The starting design is a nanobody that sits against a helical stretch and the neighboring loops of TsaE, a tRNA threonylcarbamoyladenosine biosynthesis protein from an Elusimicrobiota bacterium. All structures and binding outcomes here come from computation, and none has been measured.

Target sequence: MNTFKTSSPDETIDVAKDFAKKLCAGDFILLNGDIGCGKTTFLRGILEYLGSKKRVISSSFVLMRIYETKSFNIVHLDLYRTSGEFNYLELLEYADDRTVVAIEWPYDVSKYIRFKPYVIDIKLLKNDERRIVIKKYG

Starting nanobody: EVQLVESGGGLVQAGGSLRLFCAASGFSVSSYDMAWLRQAPGKRREWVALIADDGTLFYADSVKDRFTISRDNAKNTVSLQMNSLKPEDTAIYFCARVRRQRPDLWGQGTQVTVSS

This is the structural model for those sequences.
């Protein structure tokens, strides 16, 4: 149930808002897709549904943003610039039972997140269309 | 019946070395990610090192190149070799079994104190 076609950022946001209803604390979201395909737009939809407030907790970690919501915290990692060299133990510092961790460009980190992640594949099609595939493993 | 027991802690001078041991019972250490965490007075428990079930090793940046995690499947133990110890390494060290990216089992810990 799990494949969607969108024709605008607003439609992508709507798909993401419906997806966000399923999130529980402790979940992992692995966001895949090329630059410009809509990963950040999808994450924005999640944050809009949850009513997030942006909060910067660590200035030494510029690729990470932490958002508070009523339900749980969301930790957003964008690992694009790491080229797969992100320290997995740093990820685990933020992976607790009150937090959802969303990872753009997961690289090899996805290998170690084996239990029940959501995997979201976004592909840019023609005419500003996207195909969004949402799977939950495990 | 399922438990982890840490040992090998003690007092050591800065620059010294210490080896911690973790004995597991009730499960096989080769079947899980296994880790060492530590907690210094007044601080949160932090990850130190992890050995994944496939043998891949991960270290906190603060201990990289000084500490080595290893696993002995025959003895069902996990070890942490700590070299070039610093006063900031002073903490209670906990061995942990890791499931779902979180510790689901750990023991009472072993104290490591590094004096200057």
């Amino acid at each position: 149930m799990n494949t969607f076609k969108t024709s605008s950022p607003d439609e992508t946001i709507d798909v993401a808002k419906d997806f966000a209803k399923k999130l529980c604390a402790g979940d992992f979201i692995l966001l895949n897709g090329d630059i410009g395909c809509g990963k950040t737009t999808f994450l924005r939809g999640i944050l809009e549904y949850l009513g997030s407030k942006k909060r910067v907790i660590s200035s030494s970690f510029v690729l990470m943003r932490i958002y508070e919501t009523k339900s749980f915290n969301i930790v957003h990692l964008d690992l694009y610039r790491t080229s797969g060299e992100f320290n997995y133990l740093e990820l685990l510092e933020y992976a607790d039972d009150r937090t959802v961790v969303a990872i753009e460009w997961p690289y090899d980190v996805s290998k170690y997140i084996r239990f029940k992640p959501y995997v979201i594949d976004i592909k840019l099609l023609k005419n500003d269309e996207r195909r969004i595939v949402i799977k939950k493993y495990g | 019946e399922v438990q982890l027991v840490e040992s090998g802690g003690g007092l050591v001078q800065a620059g010294g070395s210490l080896r911690l041991f973790c004995a597991a019972s009730g499960f096989s250490v080769s079947s899980y990610d296994m880790a060492w965490l530590r907690q210094a007075p007044g601080k949160r428990r932090e990850w130190v090192a992890l050995i994944a079930d496939d043998g891949t090793l991960f270290y906190a940046d603060s201990v990289k190149d000084r500490f080595t995690i290893s696993r002995d499947n025959a003895k069902n133990t996990v070890s942490l070799q700590m070299n070039s110890l610093k006063p900031e390494d002073t903490a209670i060290y906990f061995c942990a079994r890791v499931r779902r990216q979180r510790p689901d089992l750990w023991g009472q810990g072993t104290q490591v104190t590094v004096s200057s």

Residues are numbered sequentially along each chain, not by an antibody scheme. The binder's framework Trp47 and CDR2 residues Leu50 and Phe58 gather around the target's Leu89. Asp33 in CDR1 and Asp53 in CDR2 form salt bridges with the target's Arg114, while CDR3 reaches the target's Phe28, Asp96, Asp97 and Phe115. This design is our first running best.

The Leu50→Ile/Asp54→Phe mutant, changed in CDR2, is predicted to be a weaker binder than the running best. Ile50 rests on the target's Leu89, as leucine does. Asp54 only grazes the target's Tyr112, whereas Phe54 lies against its Arg114, and the binder's Thr56 stops packing on Tyr112. The new contact may not make up for the lost one, though either replacement could be responsible.

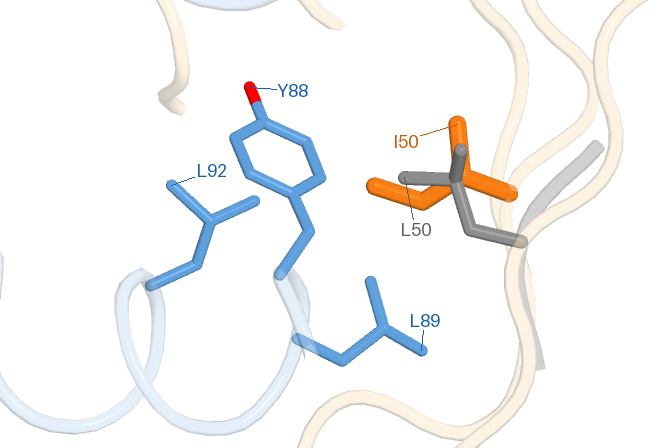
Leu50→Ile beside the target's Tyr88, Leu89 and Leu92, with the old side chain gray, the new one orange and target residues blue. Each close-up shows one of several predicted models, with close polar atoms joined by dashes; a bond that most other predictions lack is treated as absent in the text.

With Asp33→Arg/Phe58→Tyr, the nanobody is expected to bind far less strongly than the running best, and no reliable pose emerges. Arginine puts a positive charge where Asp33 pairs with the target's Arg114, so repulsion is a plausible cause. Tyrosine also adds a hydroxyl to a ring that sits among the target's Tyr88, Leu89 and Tyr112, which may carry its own cost.

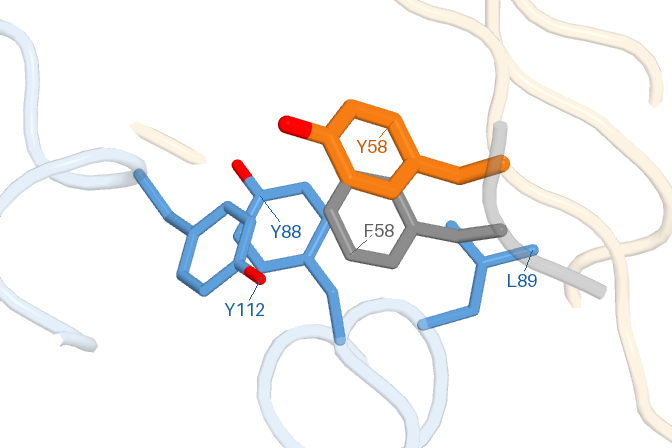
Phe58→Tyr with the target's Tyr88, Leu89 and Tyr112.

In the model, the CDR2 mutant Ala52→Met/Asp53→Tyr seems to bind more strongly than the running best. Met52 keeps alanine's contact with the target's Tyr112, using a longer side chain, and Tyr53 trades a salt bridge for packing against the target's Arg114. The binder's Leu50 also reaches the target's Tyr88, although Gln101 gives up a hydrogen bond to the Tyr112 backbone. Broader packing may outweigh the polar losses. Both replacements are carried forward.

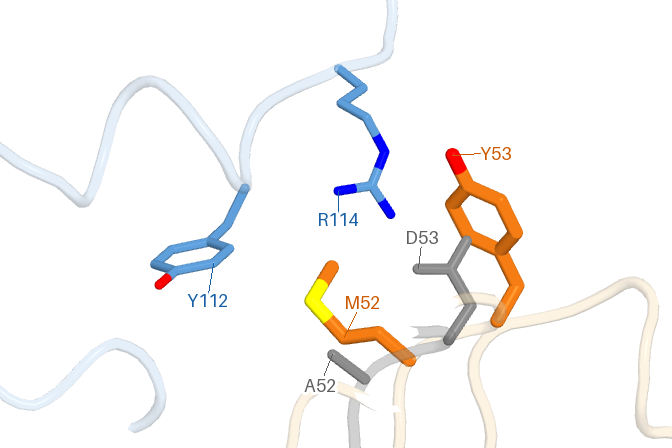
Ala52→Met/Asp53→Tyr with the target's Tyr112 and Arg114.

Under Leu50→Phe/Arg102→Leu, predicted binding improves. Phe50 spans the target's Leu89 and Leu92, where leucine touches Tyr88 and Leu89. In CDR3, Arg102 lies along the target's Asp96 and Asp97, but Leu102 settles against Gly26, Phe28, Ala95 and Asp96, a partly greasy spot that plausibly suits it.

The pose shifts as well. Framework residues Leu37, Arg44 and Arg45 engage the target around Leu92 and Tyr94, while CDR2 loses some contact with the target's Asn87, Tyr88 and Tyr112. The credit belongs to the pair, and this mutant becomes the running best.

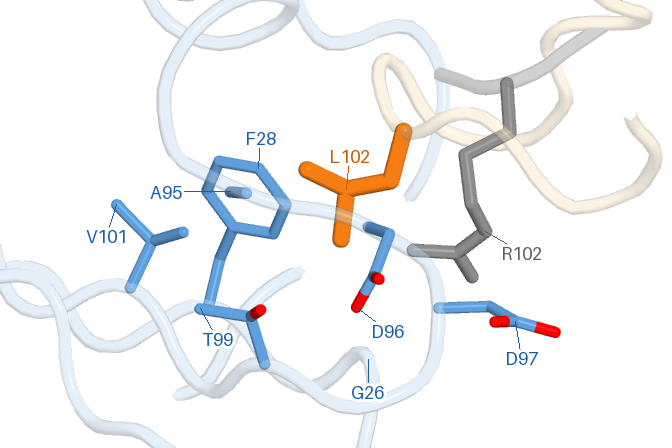
Arg102→Leu with the target's Gly26, Phe28, Ala95, Asp96 and Asp97.

Ala35→Thr, in CDR1, is computed to be roughly binding-neutral. Alanine hardly reaches the target's Leu92, and the larger threonine does pack against it. The added contact apparently earns little, so Ala35 stays.

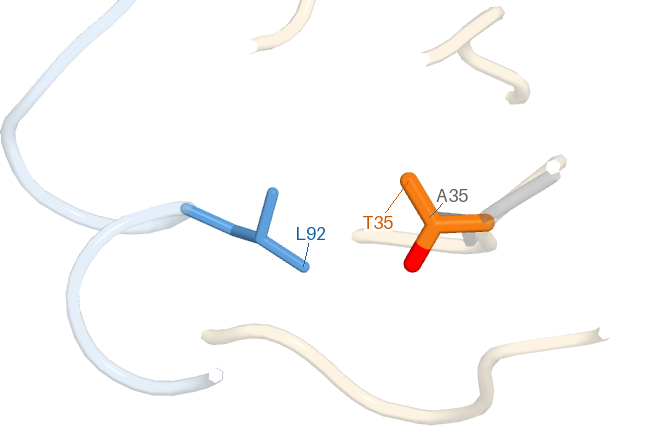
Ala35→Thr next to the target's Leu92.

The Asp33→Leu/Phe50→Tyr mutant is predicted to be a much weaker binder than the running best. Leu33 loses the salt bridge to the target's Arg114 and finds no lasting partner. Tyr50 still covers the target's Leu89 and Leu92, but the binder's Trp47 comes off Leu92. The missing charge pair, a hydroxyl among leucines, or both could account for the drop.

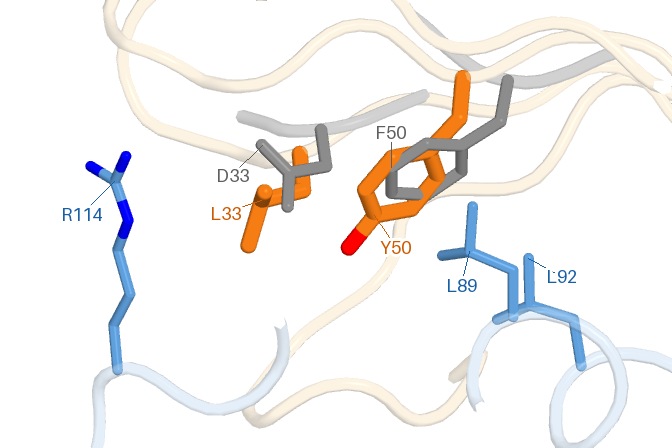
Asp33→Leu/Phe50→Tyr with the target's Leu89, Leu92 and Arg114.

For Leu102→Phe/Asp104→Leu, both in CDR3, computed binding falls far below that of the running best. Beforehand, Leu102 nestles by the target's Phe28 and Ala95, and Asp104 lies against the target's Asp97. Afterward there is no dependable pose to inspect. A phenyl ring might be too bulky here, but this pair cannot establish that.

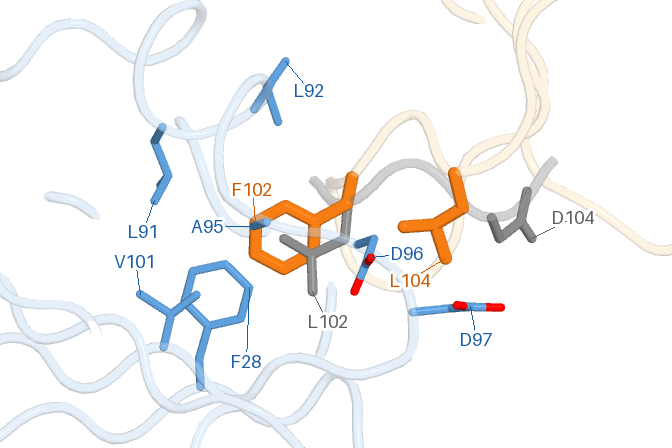
Leu102→Phe/Asp104→Leu with the target's Phe28, Ala95, Asp96 and Asp97.

The Tyr53→His/Leu102→Ile mutant appears in the model to bind much less strongly than the running best. His53 does not hold tyrosine's contact with the target's Arg114. Ile102 touches the target's Asp96 and Asp97 but leaves Gly26, Phe28 and Ala95. The pose shifts, restoring earlier CDR2 contacts and giving up those of the binder's Leu37, Arg44 and Arg45. Isoleucine branches closer to the backbone than leucine, so shape may matter at 102, though His53 could share the blame.

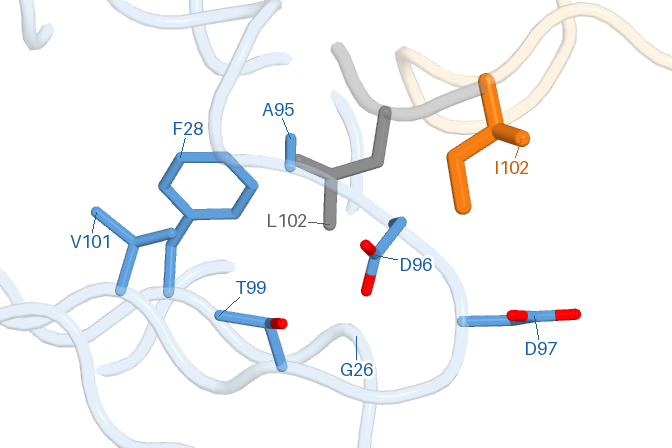
Leu102→Ile with the target's Gly26, Phe28, Ala95, Asp96 and Asp97.

With Asp104→Leu alone, predicted binding is severely impaired. Aspartate sits against the target's Asp97, and with leucine the model cannot settle on a pose. Removing an acid next to another acid might look helpful, so the contacts do not explain this. It does show that the earlier drop with Leu102→Phe/Asp104→Leu need not have come from the phenylalanine.

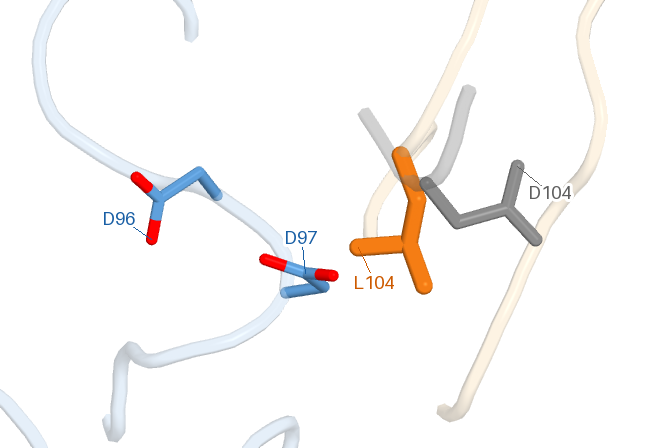
Asp104→Leu near the target's Asp96 and Asp97.

Tyr53→Pro/Pro103→Arg is expected to hinder binding greatly. Pro53 makes no stable contact where tyrosine leans on the target's Arg114. In CDR3, Arg103 keeps proline's backbone hydrogen bond with the target's Asp97 and its packing on Leu92, but leaves Asp96. It also hydrogen bonds to the Leu92 backbone, while the binder's Arg45 stops doing so. Moving a proline out of one loop and into another may disturb the shape of both.

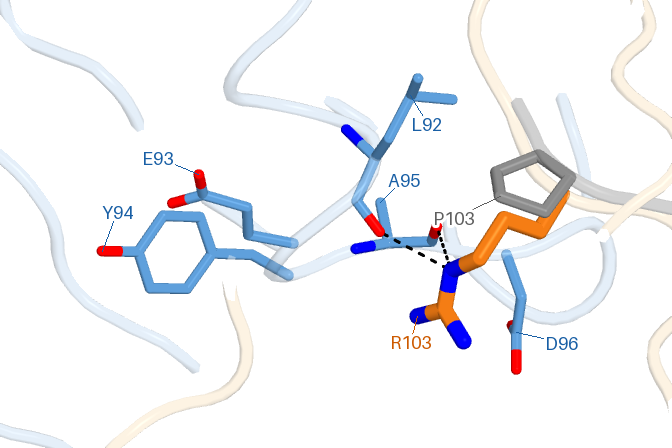
Pro103→Arg with the target's stretch from Leu92 to Asp96.

The Asp104→Trp mutant is modelled as a far weaker binder than the running best. Aspartate's contact with the target's Asp97 again gives way to an unresolved pose. Since leucine and tryptophan fare alike, this position seems ill-suited to large hydrophobic side chains, perhaps because aspartate helps CDR3 hold its shape.

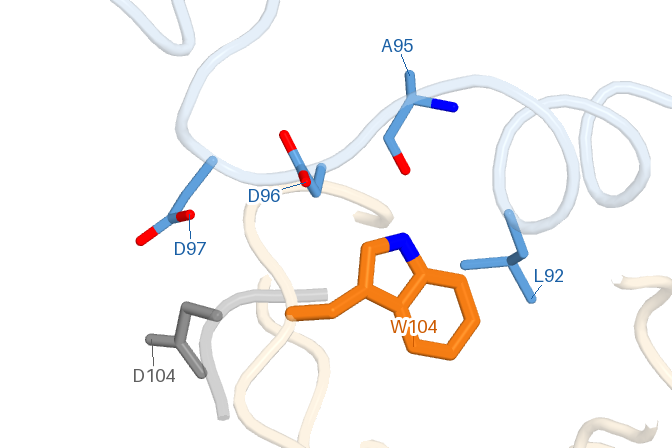
Asp104→Trp, laid onto the earlier design's pose, with the target's Leu92, Ala95, Asp96 and Asp97.

With Gln101→Leu in CDR3, the nanobody is predicted to bind more strongly than the running best. Glutamine lies against the target's Tyr112 and Phe115, while leucine sits between its Phe28 and Tyr112. These aromatic surroundings probably favor a nonpolar side chain over an amide.

Other contacts rearrange too. The binder's Met52 returns to the target's Tyr112, Phe58 reaches the target's Lys111, and Asp54 takes over the Arg114 salt bridge from Asp33. Tyr53 leaves Arg114, and Arg45 loses its hydrogen bond. Leu101 joins the running best.

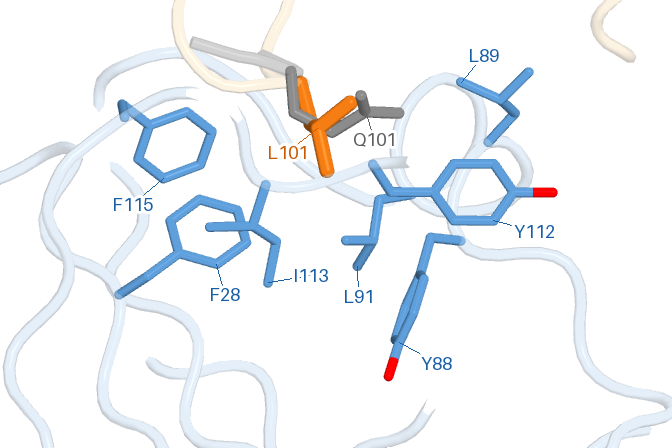
Gln101→Leu among the target's Phe28, Leu91, Tyr112, Ile113 and Phe115.

Going by the model, the CDR3 mutant Arg100→Phe/Leu101→Ser binds less strongly than the running best. Arg100 forms a salt bridge with the target's Asp27 and a hydrogen bond to its Gly26 backbone. Phe100 can make neither, and packs on the target's Tyr88, Tyr112 and Phe115. Ser101 leaves the target's Phe28 and Tyr112 for Leu91 and hydrogen bonds to the nearby backbone. The new contacts apparently do not repay the loss of a charge pair and a well-placed leucine.

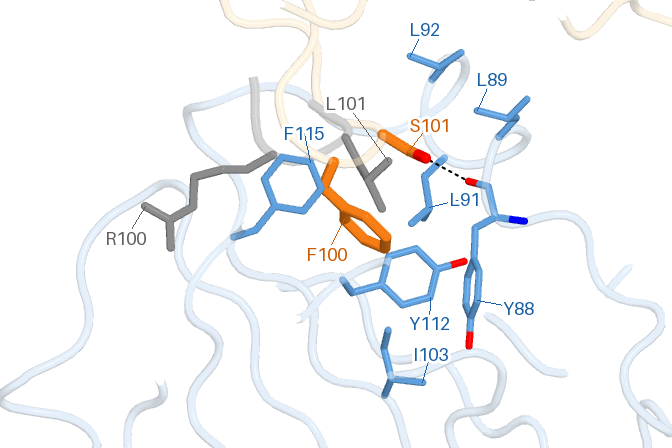
Arg100→Phe/Leu101→Ser with the target's Tyr88, Leu91, Leu92, Tyr112 and Phe115.

Predicted binding is impaired under Phe58→Arg/Pro103→Leu. Arg58 stays on the target's Leu89, but loses phenylalanine's packing on Lys111 and Tyr112 and brings a positive charge close to that lysine. Leu103 preserves proline's contacts and adds the target's Asp96, while the binder's Met52 comes away from Tyr112 and Arg114. Position 58 looks the likelier culprit, although it is not tested alone.

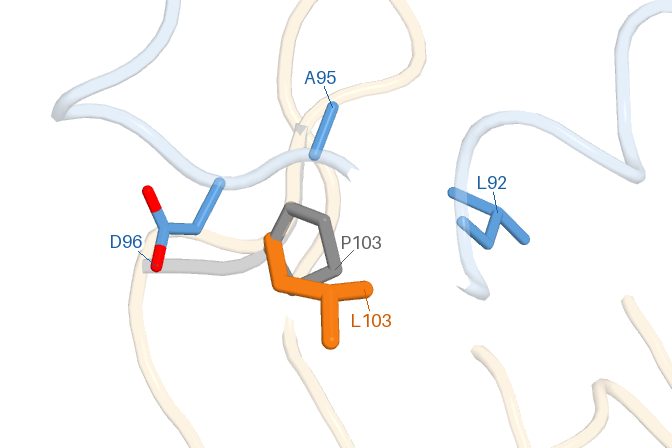
Pro103→Leu with the target's Leu92, Ala95 and Asp96.

Phe58→Asp/Leu101→Pro is computed to hinder binding sharply. Asp58 touches the target's Leu89 and hydrogen bonds to Tyr112, but forms no salt bridge with Lys111. Pro101 keeps the target's Phe28 and swaps Tyr112 for Ile113. The binder's Met52 also leaves Tyr112, and Phe50 leaves the target's Leu92. With either charge at 58 the ring's broad packing is lost, which may matter more than the sign, and proline could also constrain CDR3.

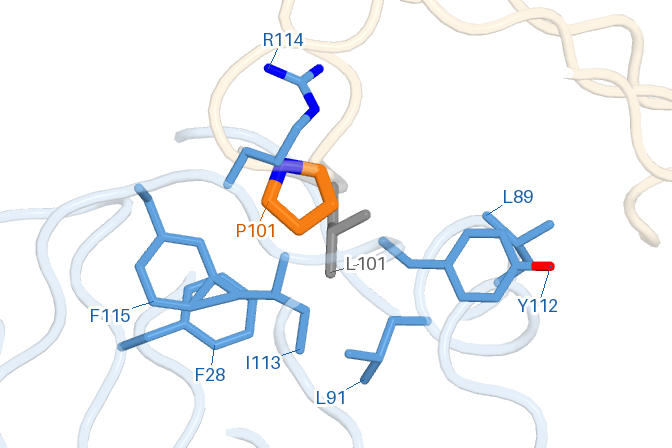
Leu101→Pro with the target's Phe28, Tyr112, Ile113 and Phe115.

The Leu102→Gly/Asp104→Asn mutant is expected to be a much weaker binder than the running best. Neither new residue stays in contact with the target. Glycine vacates the spot by the target's Phe28 and Ala95, and the pose shifts, pulling the binder's Leu37 and Arg44 off the target's Leu92 and Tyr94. Asparagine removes the like-charge pairing with the target's Asp97, but any benefit is hidden, plausibly by the loss of the leucine.

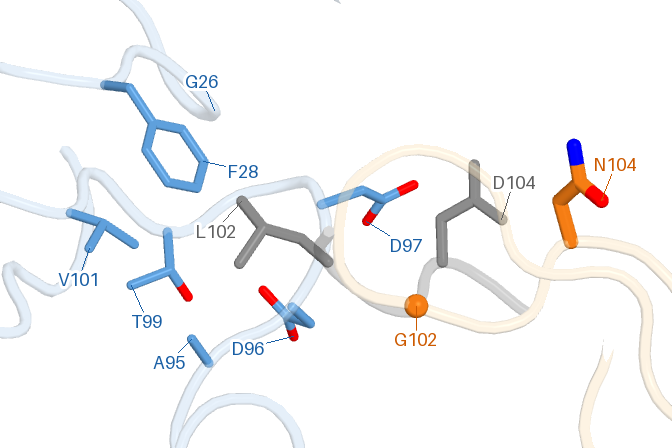
Leu102→Gly/Asp104→Asn with the target's Gly26, Phe28, Ala95, Asp96 and Asp97.

For Phe50→Arg/Leu101→Val, modelled binding is far weaker than for the running best. Arg50 keeps the target's Leu89 and hydrogen bonds to its Tyr112 backbone, but loses Leu92. The binder's shorter Val101 touches the target's Leu91, Tyr112 and Ile113 while missing Phe28, and Met52 and Leu102 each lose some packing. A charge on a leucine-rich surface is probably costly, and valine may lack the necessary reach.

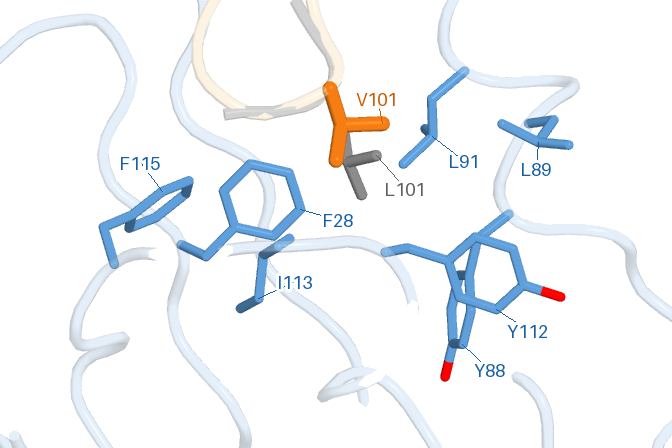
Leu101→Val with the target's Phe28, Leu91, Tyr112 and Ile113.

The best design overall therefore carries Leu50→Phe/Ala52→Met/Asp53→Tyr/Gln101→Leu/Arg102→Leu. It is predicted to bind far better than the starting nanobody, and its modelled interface is a confident one.

Final nanobody: EVQLVESGGGLVQAGGSLRLFCAASGFSVSSYDMAWLRQAPGKRREWVAFIMYDGTLFYADSVKDRFTISRDNAKNTVSLQMNSLKPEDTAIYFCARVRRLLPDLWGQGTQVTVSS

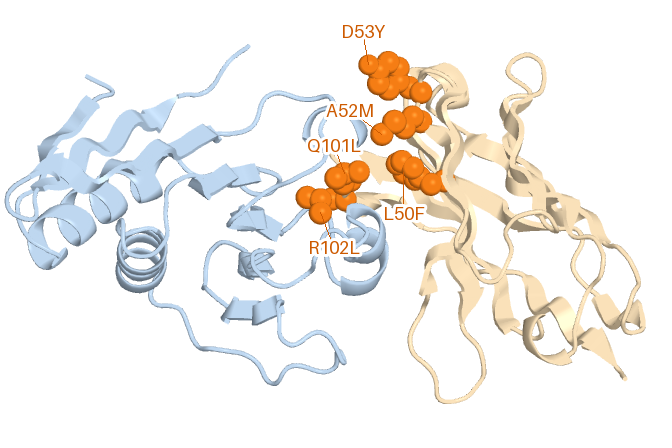
The whole final complex, with the target pale blue, the binder pale orange and the side chains that differ from the start shown as orange spheres.

The predictions favor a binder that covers this target's hydrophobic residues with well-fitted nonpolar side chains. Leu37, Trp47, Phe50, Val98 and Pro103 surround the target's Leu92, with Trp47, Phe50 and Phe58 covering Leu89, and Met52 and Phe58 meeting Tyr112. In CDR3, the favored leucines at 101 and 102 both reach the target's Phe28. Of these choices, only Leu101 is shown to improve predicted binding by itself.

Around that core, the favored design pairs Arg100 with the target's Asp27 and keeps an acid by the target's Arg114, first Asp33 and finally Asp54. Pro103 holds a backbone hydrogen bond with the target's Asp97. Asp104 is worth keeping despite its like-charged neighbor, and large hydrophobic side chains there are the clearest thing to avoid. With less certainty, since the evidence comes from paired replacements, the predictions also disfavor removing Asp33, putting a charge at 50 or 58, and shortening or reshaping the leucines at 101 and 102.